# Nanobody design against a bacterial DUF1579 domain-containing protein

Target sequence: MITLLFTTSLVQASQTPACNTEQHRAFDFWLGNWQVFKADGSLAGSNRISLAQNGCVLTEQYRTPGGFNGQSLNMFDSNRGLWHQTWVDNSGSLLLLEGNIVDNDMLLSGAITTAEGEVQQQRIRWTPNQDGSIRQHWQAQMADGNWVTLFDGLYKKVADHNKEGN

Starting nanobody, numbered sequentially like the target: QVQLVESGGGLVQPGGSLRLSCAASGFFFIRYSMNWYRQVPGQGLEWVTSISSNGSTKYADSVKGRFTVSRDNPKSTVSLQMNSLKPEDTGVYYCMAELEAFGDNKHWGQGTQVTVSS

Structure prediction before any mutation:
């Protein structure tokens, strides 16, 4: 008579958070409440960048005085080793960007299709400055292959108005 | 490349109407606010009206109630309906595209003449 013993082994899962690598934190310099200024120093809008999904996603909420609003989801796709941003807004535009850290900057790129059906490449570079501000440089590639600036702006942290005096 | 082409200008009597059009190509039109400026003889450029990428409109006080701006994003066009025209509306009307909320990238048309005269 053969007795069959079934043993169950419990594999103790690691308690390491899924999105806690250096690559997942590479865009954390963008976290915060920001005022965004144009190259001429005038206000472009305000931007709130927050962690979501247990640190796996950076969310963006962009607002302007003129009523333009947009939002994005930003994540490091570890299977491809790339950052991804999906941007959507209240004009109905869509921008899909991918890339990675280059020389301590986040560099994301992607394409749009114009109303006449032409494909135009886009790139955005976020540069963290030593004073805690961020340069955002958005460019489009023209048909001749040259990159032209669409936006060259500066993020400045909003003072915390949840403290005394507010 | 990038183009903005105005049309629809002309000579009209006081109290008349014109409809201007601006056709855009070569850029991501849906992300741009669209603007009308005019140059009155002997004066600088005057802002007339804006329509944001989400369709919100603003007007200079001198044209409120007489002018209506609209946009057609699928066709990459902006239009200006001008009613109850006055001699002081005479000028060259320019279409200008400005990247929504950012302002560092602007595109200008070459203009269309509007003349209000008896």

All structures and binding effects here are computational predictions, not measurements.

## CDR1 and CDR3

Problem: Do binder mutations F28Y and F102V push predicted affinity up or down?

Solution: Up, and this candidate becomes the incumbent, the best design so far. In CDR1, Y28 keeps the old ring's packing on target S93 and I112. In CDR3, the smaller V102 retains target F151 but loses Y62 and W138. Binder R31 trades its salt bridge with target D89 for hydrogen bonds to S93, Q122 and the L94 backbone. That rearrangement may help, but neither mutation can be credited alone.

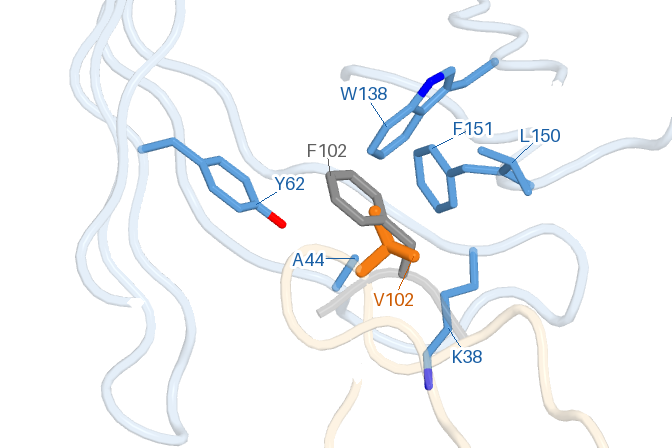
F102V near target Y62, W138 and F151, with the old side chain gray, the new one orange and target residues blue. The close-ups each come from a single predicted structure, whose polar contacts are dashed; the text counts only contacts that most of the models share.

## Around binder position 104

Problem: Consider S53R with D104F. Does the pair raise, lower or preserve predicted binding?

Solution: It lowers it sharply, leaving no reliable pose. In the incumbent, CDR2's S53 only grazes target S91, while CDR3's D104 rests against target K38. Removing an acid beside that lysine may be costly, as may the long arginine.

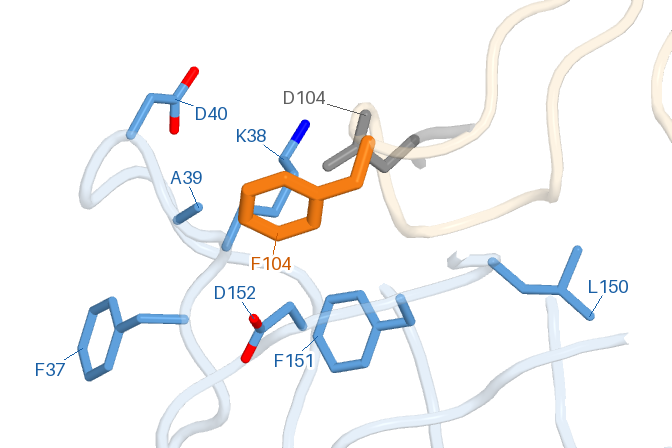
D104F overlaid on the incumbent's pose, near target K38 and F151.

Problem: What is the predicted impact of Y28K and D104Y on binding strength?

Solution: It decreases greatly, and the model cannot place the binder with confidence. Lysine replaces the ring lying on target I112, and the acid beside target K38 is again removed. Either could be responsible.

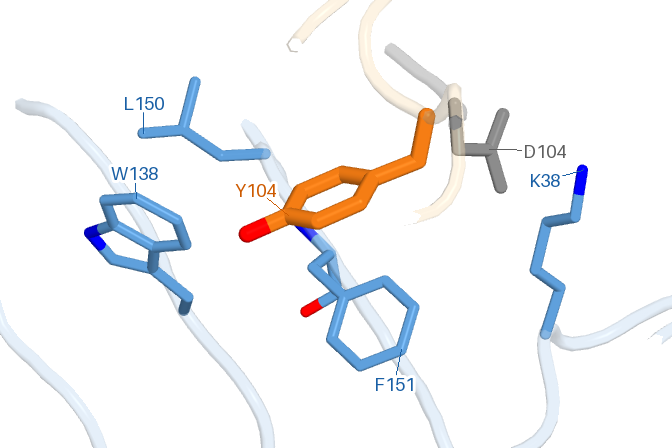
D104Y overlaid on the incumbent's pose, near target K38, L150 and F151.

Problem: Is predicted binding tighter or looser after F27G and A101F?

Solution: Much looser, with no dependable pose. Binder F27 hardly meets target T114, though glycine could loosen CDR1. Binder A101 lies against target F68 and hydrogen-bonds through its backbone to Y62, where a rigid ring may fit poorly.

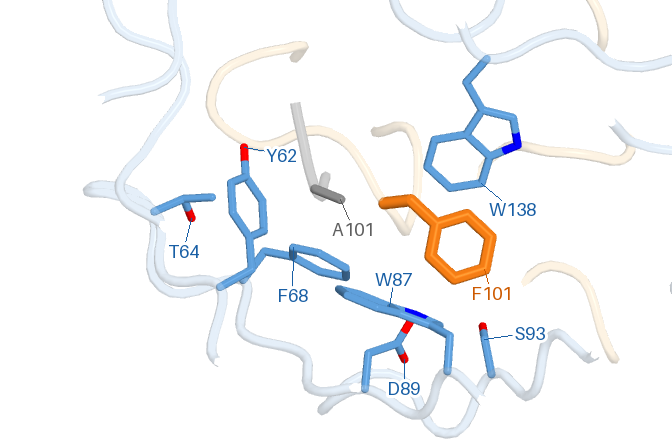
A101F among target Y62, F68, W87 and W138.

Problem: Could you say whether S53G with D104L is predicted to favour binding?

Solution: It is strongly unfavourable, and the pose is uncertain. Glycine strips a side chain that only brushes target S91. Every candidate placing an uncharged residue at binder 104 has fared badly, suggesting that target K38 prefers an acid, although each carries another mutation.

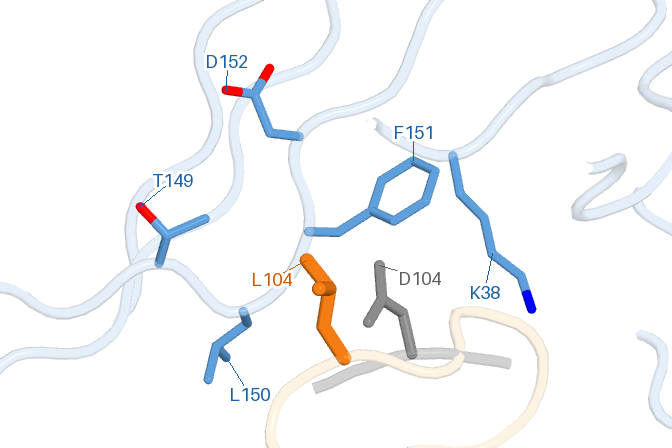
D104L near target K38, L150 and F151.

Problem: Should A101M, G103Q and D104E be considered a predicted gain-of-binding variant?

Solution: Yes, and it becomes the incumbent. Binder M101 keeps alanine's contacts and also reaches target W87 and W138; a flexible chain may settle among these rings where phenylalanine cannot. Q103 exchanges glycine's backbone bond to target K38 for packing and a hydrogen bond at the A44 backbone. E104 keeps the negative charge by target K38 and extends to F151. Binder Y28 also gains a hydrogen bond to the target L94 backbone. The mutations share the credit.

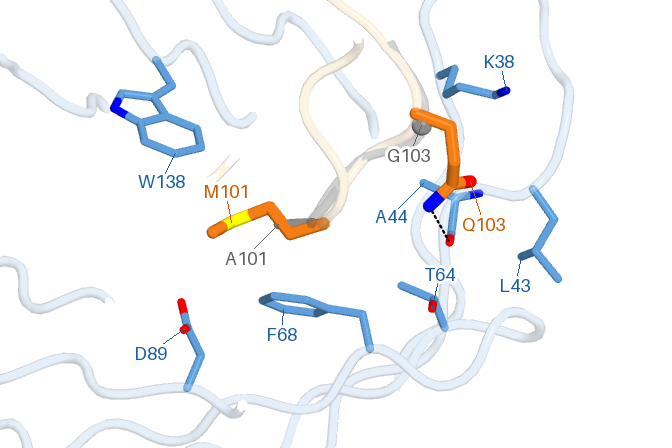
A101M and G103Q near target K38, A44, F68 and W138.

## The hydrophobic contacts

Problem: In your opinion, do V102E and Q103Y move predicted affinity up or down?

Solution: Far down, with no trustworthy pose. Glutamate puts a charge where binder V102 meets the nonpolar target F151, and tyrosine may be too bulky for Q103's place against target A44.

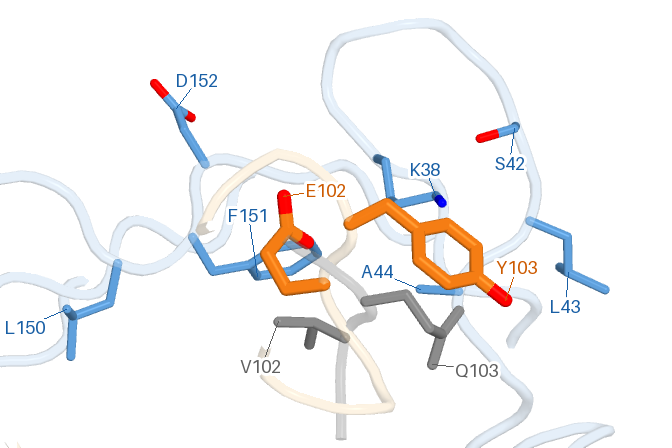
V102E and Q103Y overlaid on the incumbent's pose, near target A44 and F151.

Problem: Consider Y28G, I30Q and L99S. Is predicted binding raised, lowered or preserved?

Solution: It is lowered greatly, and no convincing pose emerges. In the incumbent, Y28 covers target S93 and I112, I30 lies on G92 and S93, and L99 sits on W138 and L150. Smaller or more polar replacements probably sacrifice hydrophobic packing in both loops.

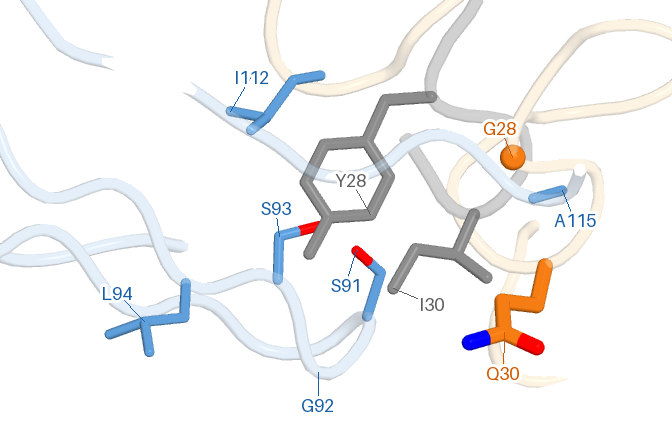
Y28G and I30Q near target G92, S93, L94 and I112.

Problem: Identify the predicted impact of Y28L and E100N on binding strength.

Solution: It falls steeply, and the binder's placement is unclear. Leucine is hydrophobic but cannot make Y28's hydrogen bond to the target L94 backbone. Asparagine shortens and neutralises binder E100, which rests on target F68. Either loss may matter.

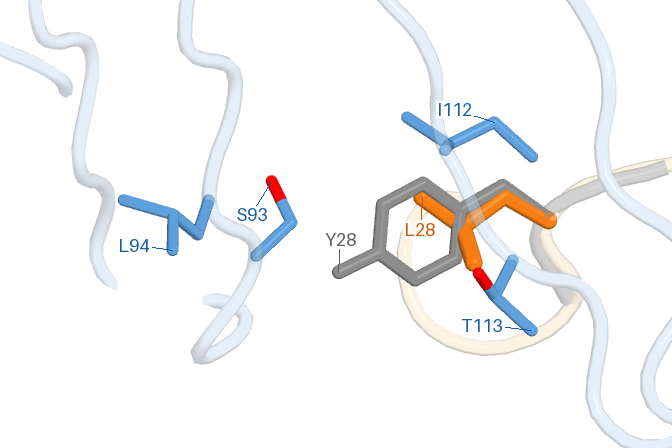
Y28L overlaid on the incumbent's pose, near target S93, L94 and I112.

Problem: Tighter or looser predicted binding after V102I and N105Q?

Solution: Much looser, without a credible pose, although each side chain grows by just one carbon. Binder V102 touches target F151, and N105 lies on L150 while hydrogen-bonding to the T149 backbone. Glutamine might misplace that bond, but the contacts do not explain so large a drop.

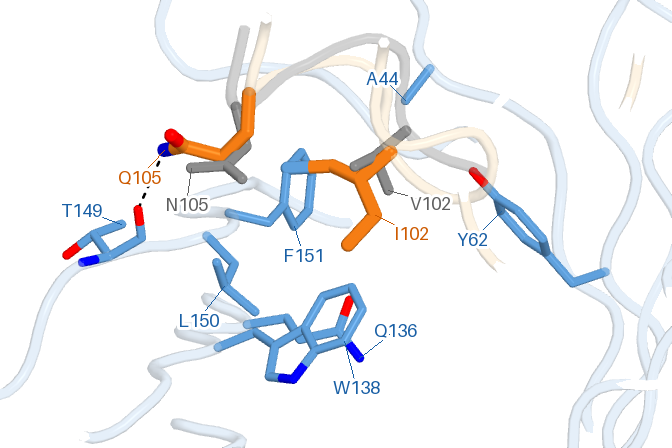
V102I and N105Q near target T149, L150 and F151.

Problem: Would you expect Y28W with Y32V to be favourable for binding?

Solution: It is predicted to be very unfavourable, with no settled pose. Tryptophan is larger and lacks the hydroxyl that may hold Y28 to target L94. Binder Y32 scarcely reaches target L150, but could support the loops' shape.

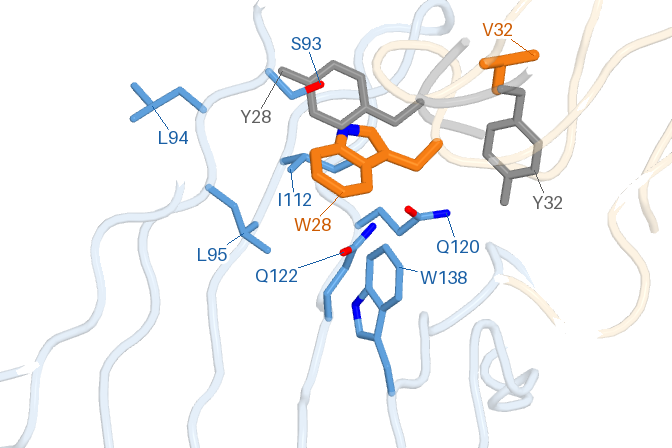
Y28W and Y32V near target L94, I112 and W138.

## CDR2 and the polar contacts

Problem: Do S53T and Q103G make a predicted gain-of-binding variant?

Solution: No, predicted binding is about neutral, so the incumbent stays. Binder T53 rests on target S91 as serine now does. G103 gives up target A44 but recovers its backbone bond to K38, while binder E100 leaves target F68. Glutamine at 103 therefore seems dispensable.

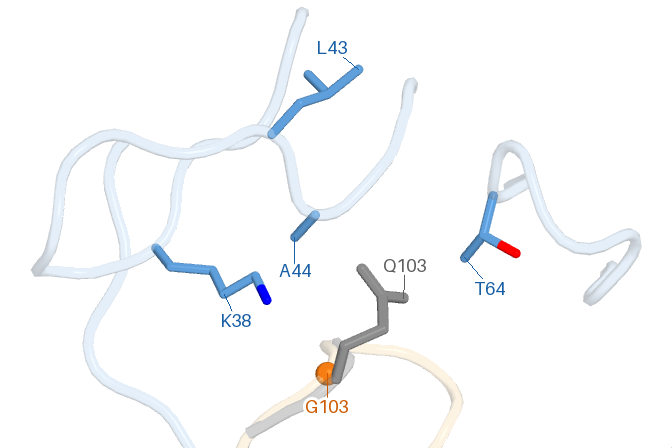
Q103G near target K38, L43 and A44.

Problem: Do R31Q and N54S send predicted affinity up or down?

Solution: Up, giving a new incumbent. Binder Q31 drops arginine's hydrogen bonds to target L94 and Q122, but keeps its packing on S93 and hydrogen-bonds to it. Binder 54 remains marginal, near target N90. Binder F27 gains a backbone-to-backbone hydrogen bond with target A115, which framework S76 now touches too. CDR1 may be seated better, though neither mutation is isolated.

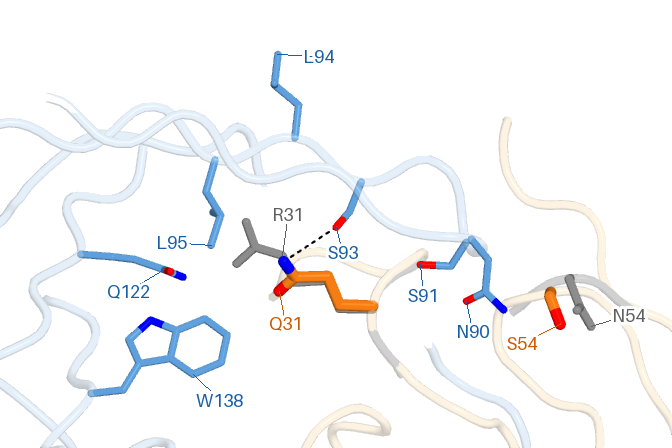
R31Q and N54S near target N90, S91, S93 and Q122.

Problem: Consider Y28H with Q103R. Does it raise, lower or preserve predicted binding?

Solution: It lowers it greatly. Binder H28 keeps target I112 but loses S93 and the bond to L94. R103 leaves target A44 and, despite a backbone bond to K38, brings positive charge near that lysine, probably causing repulsion. Hydrogen bonds from binder G26 to target Q120 and binder Q31 to target S93 also disappear.

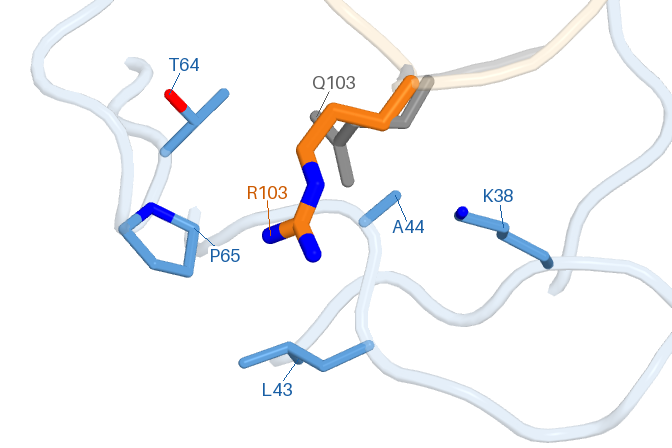
Q103R near target K38, L43 and A44.

Problem: What impact are S53P and V102L predicted to have on binding strength?

Solution: A large decrease, even though binder P53 settles on target S91 and L102 adds target W138 to F151. Binder F27 and S76 lose target A115, and Q103 no longer packs on target A44. Proline may distort CDR2, or leucine may shift CDR3. Extra local packing does not guarantee a better interface.

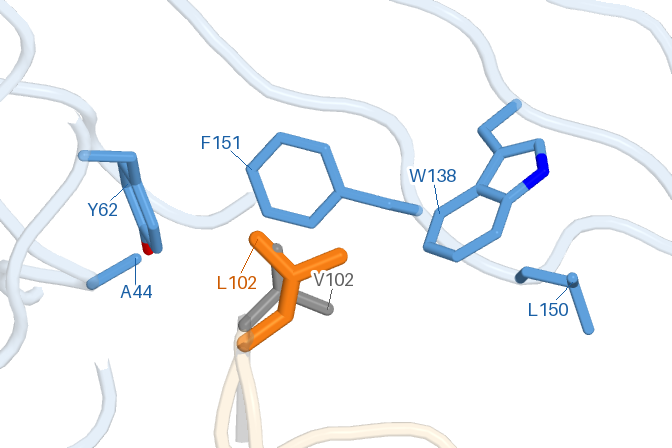
V102L near target Y62, W138 and F151.

## What this target wants

The best design carries F28Y, R31Q, N54S, A101M, F102V, G103Q and D104E. It is predicted to bind far better than the start, with a confidently modelled interface.

Final sequence: QVQLVESGGGLVQPGGSLRLSCAASGFYFIQYSMNWYRQVPGQGLEWVTSISSSGSTKYADSVKGRFTVSRDNPKSTVSLQMNSLKPEDTGVYYCMAELEMVQENKHWGQGTQVTVSS

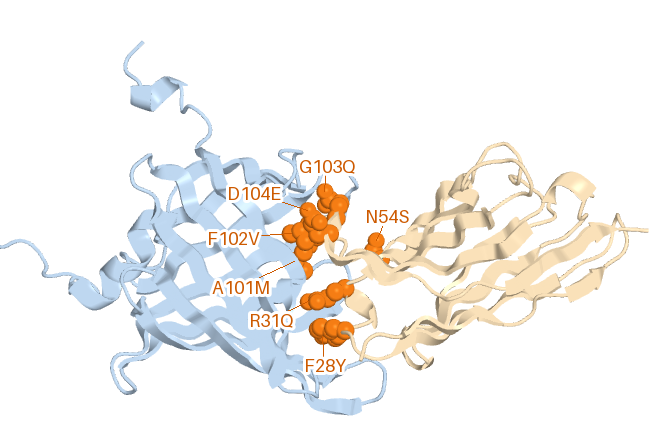
The final complex, with the target pale blue, the binder pale orange and side chains that differ from the start as orange spheres.

Because mutations come in groups, preferences at single positions are inferences. In CDR1, the predictions favour tyrosine at 28, against target S93, L94 and I112, with isoleucine at 30 and glutamine at 31 on target S93. The backbone of binder 26 and 27 should stay within bonding reach of target A115, E116 and Q120.

In CDR3, they favour leucine at 99 on target W138 and L150, flexible methionine at 101 among F68, W87 and W138, and compact valine at 102 on F151. They also favour an acid at 104 beside target K38 and asparagine at 105 by the T149 backbone. Binder 103 accepts glutamine or glycine, and 53 accepts serine or threonine.

The predictions discourage replacing Y28, putting a rigid ring at 101, exchanging V102 for glutamate, isoleucine or leucine, and placing positive charge or hydrophobic bulk at 103 or 104 near target K38.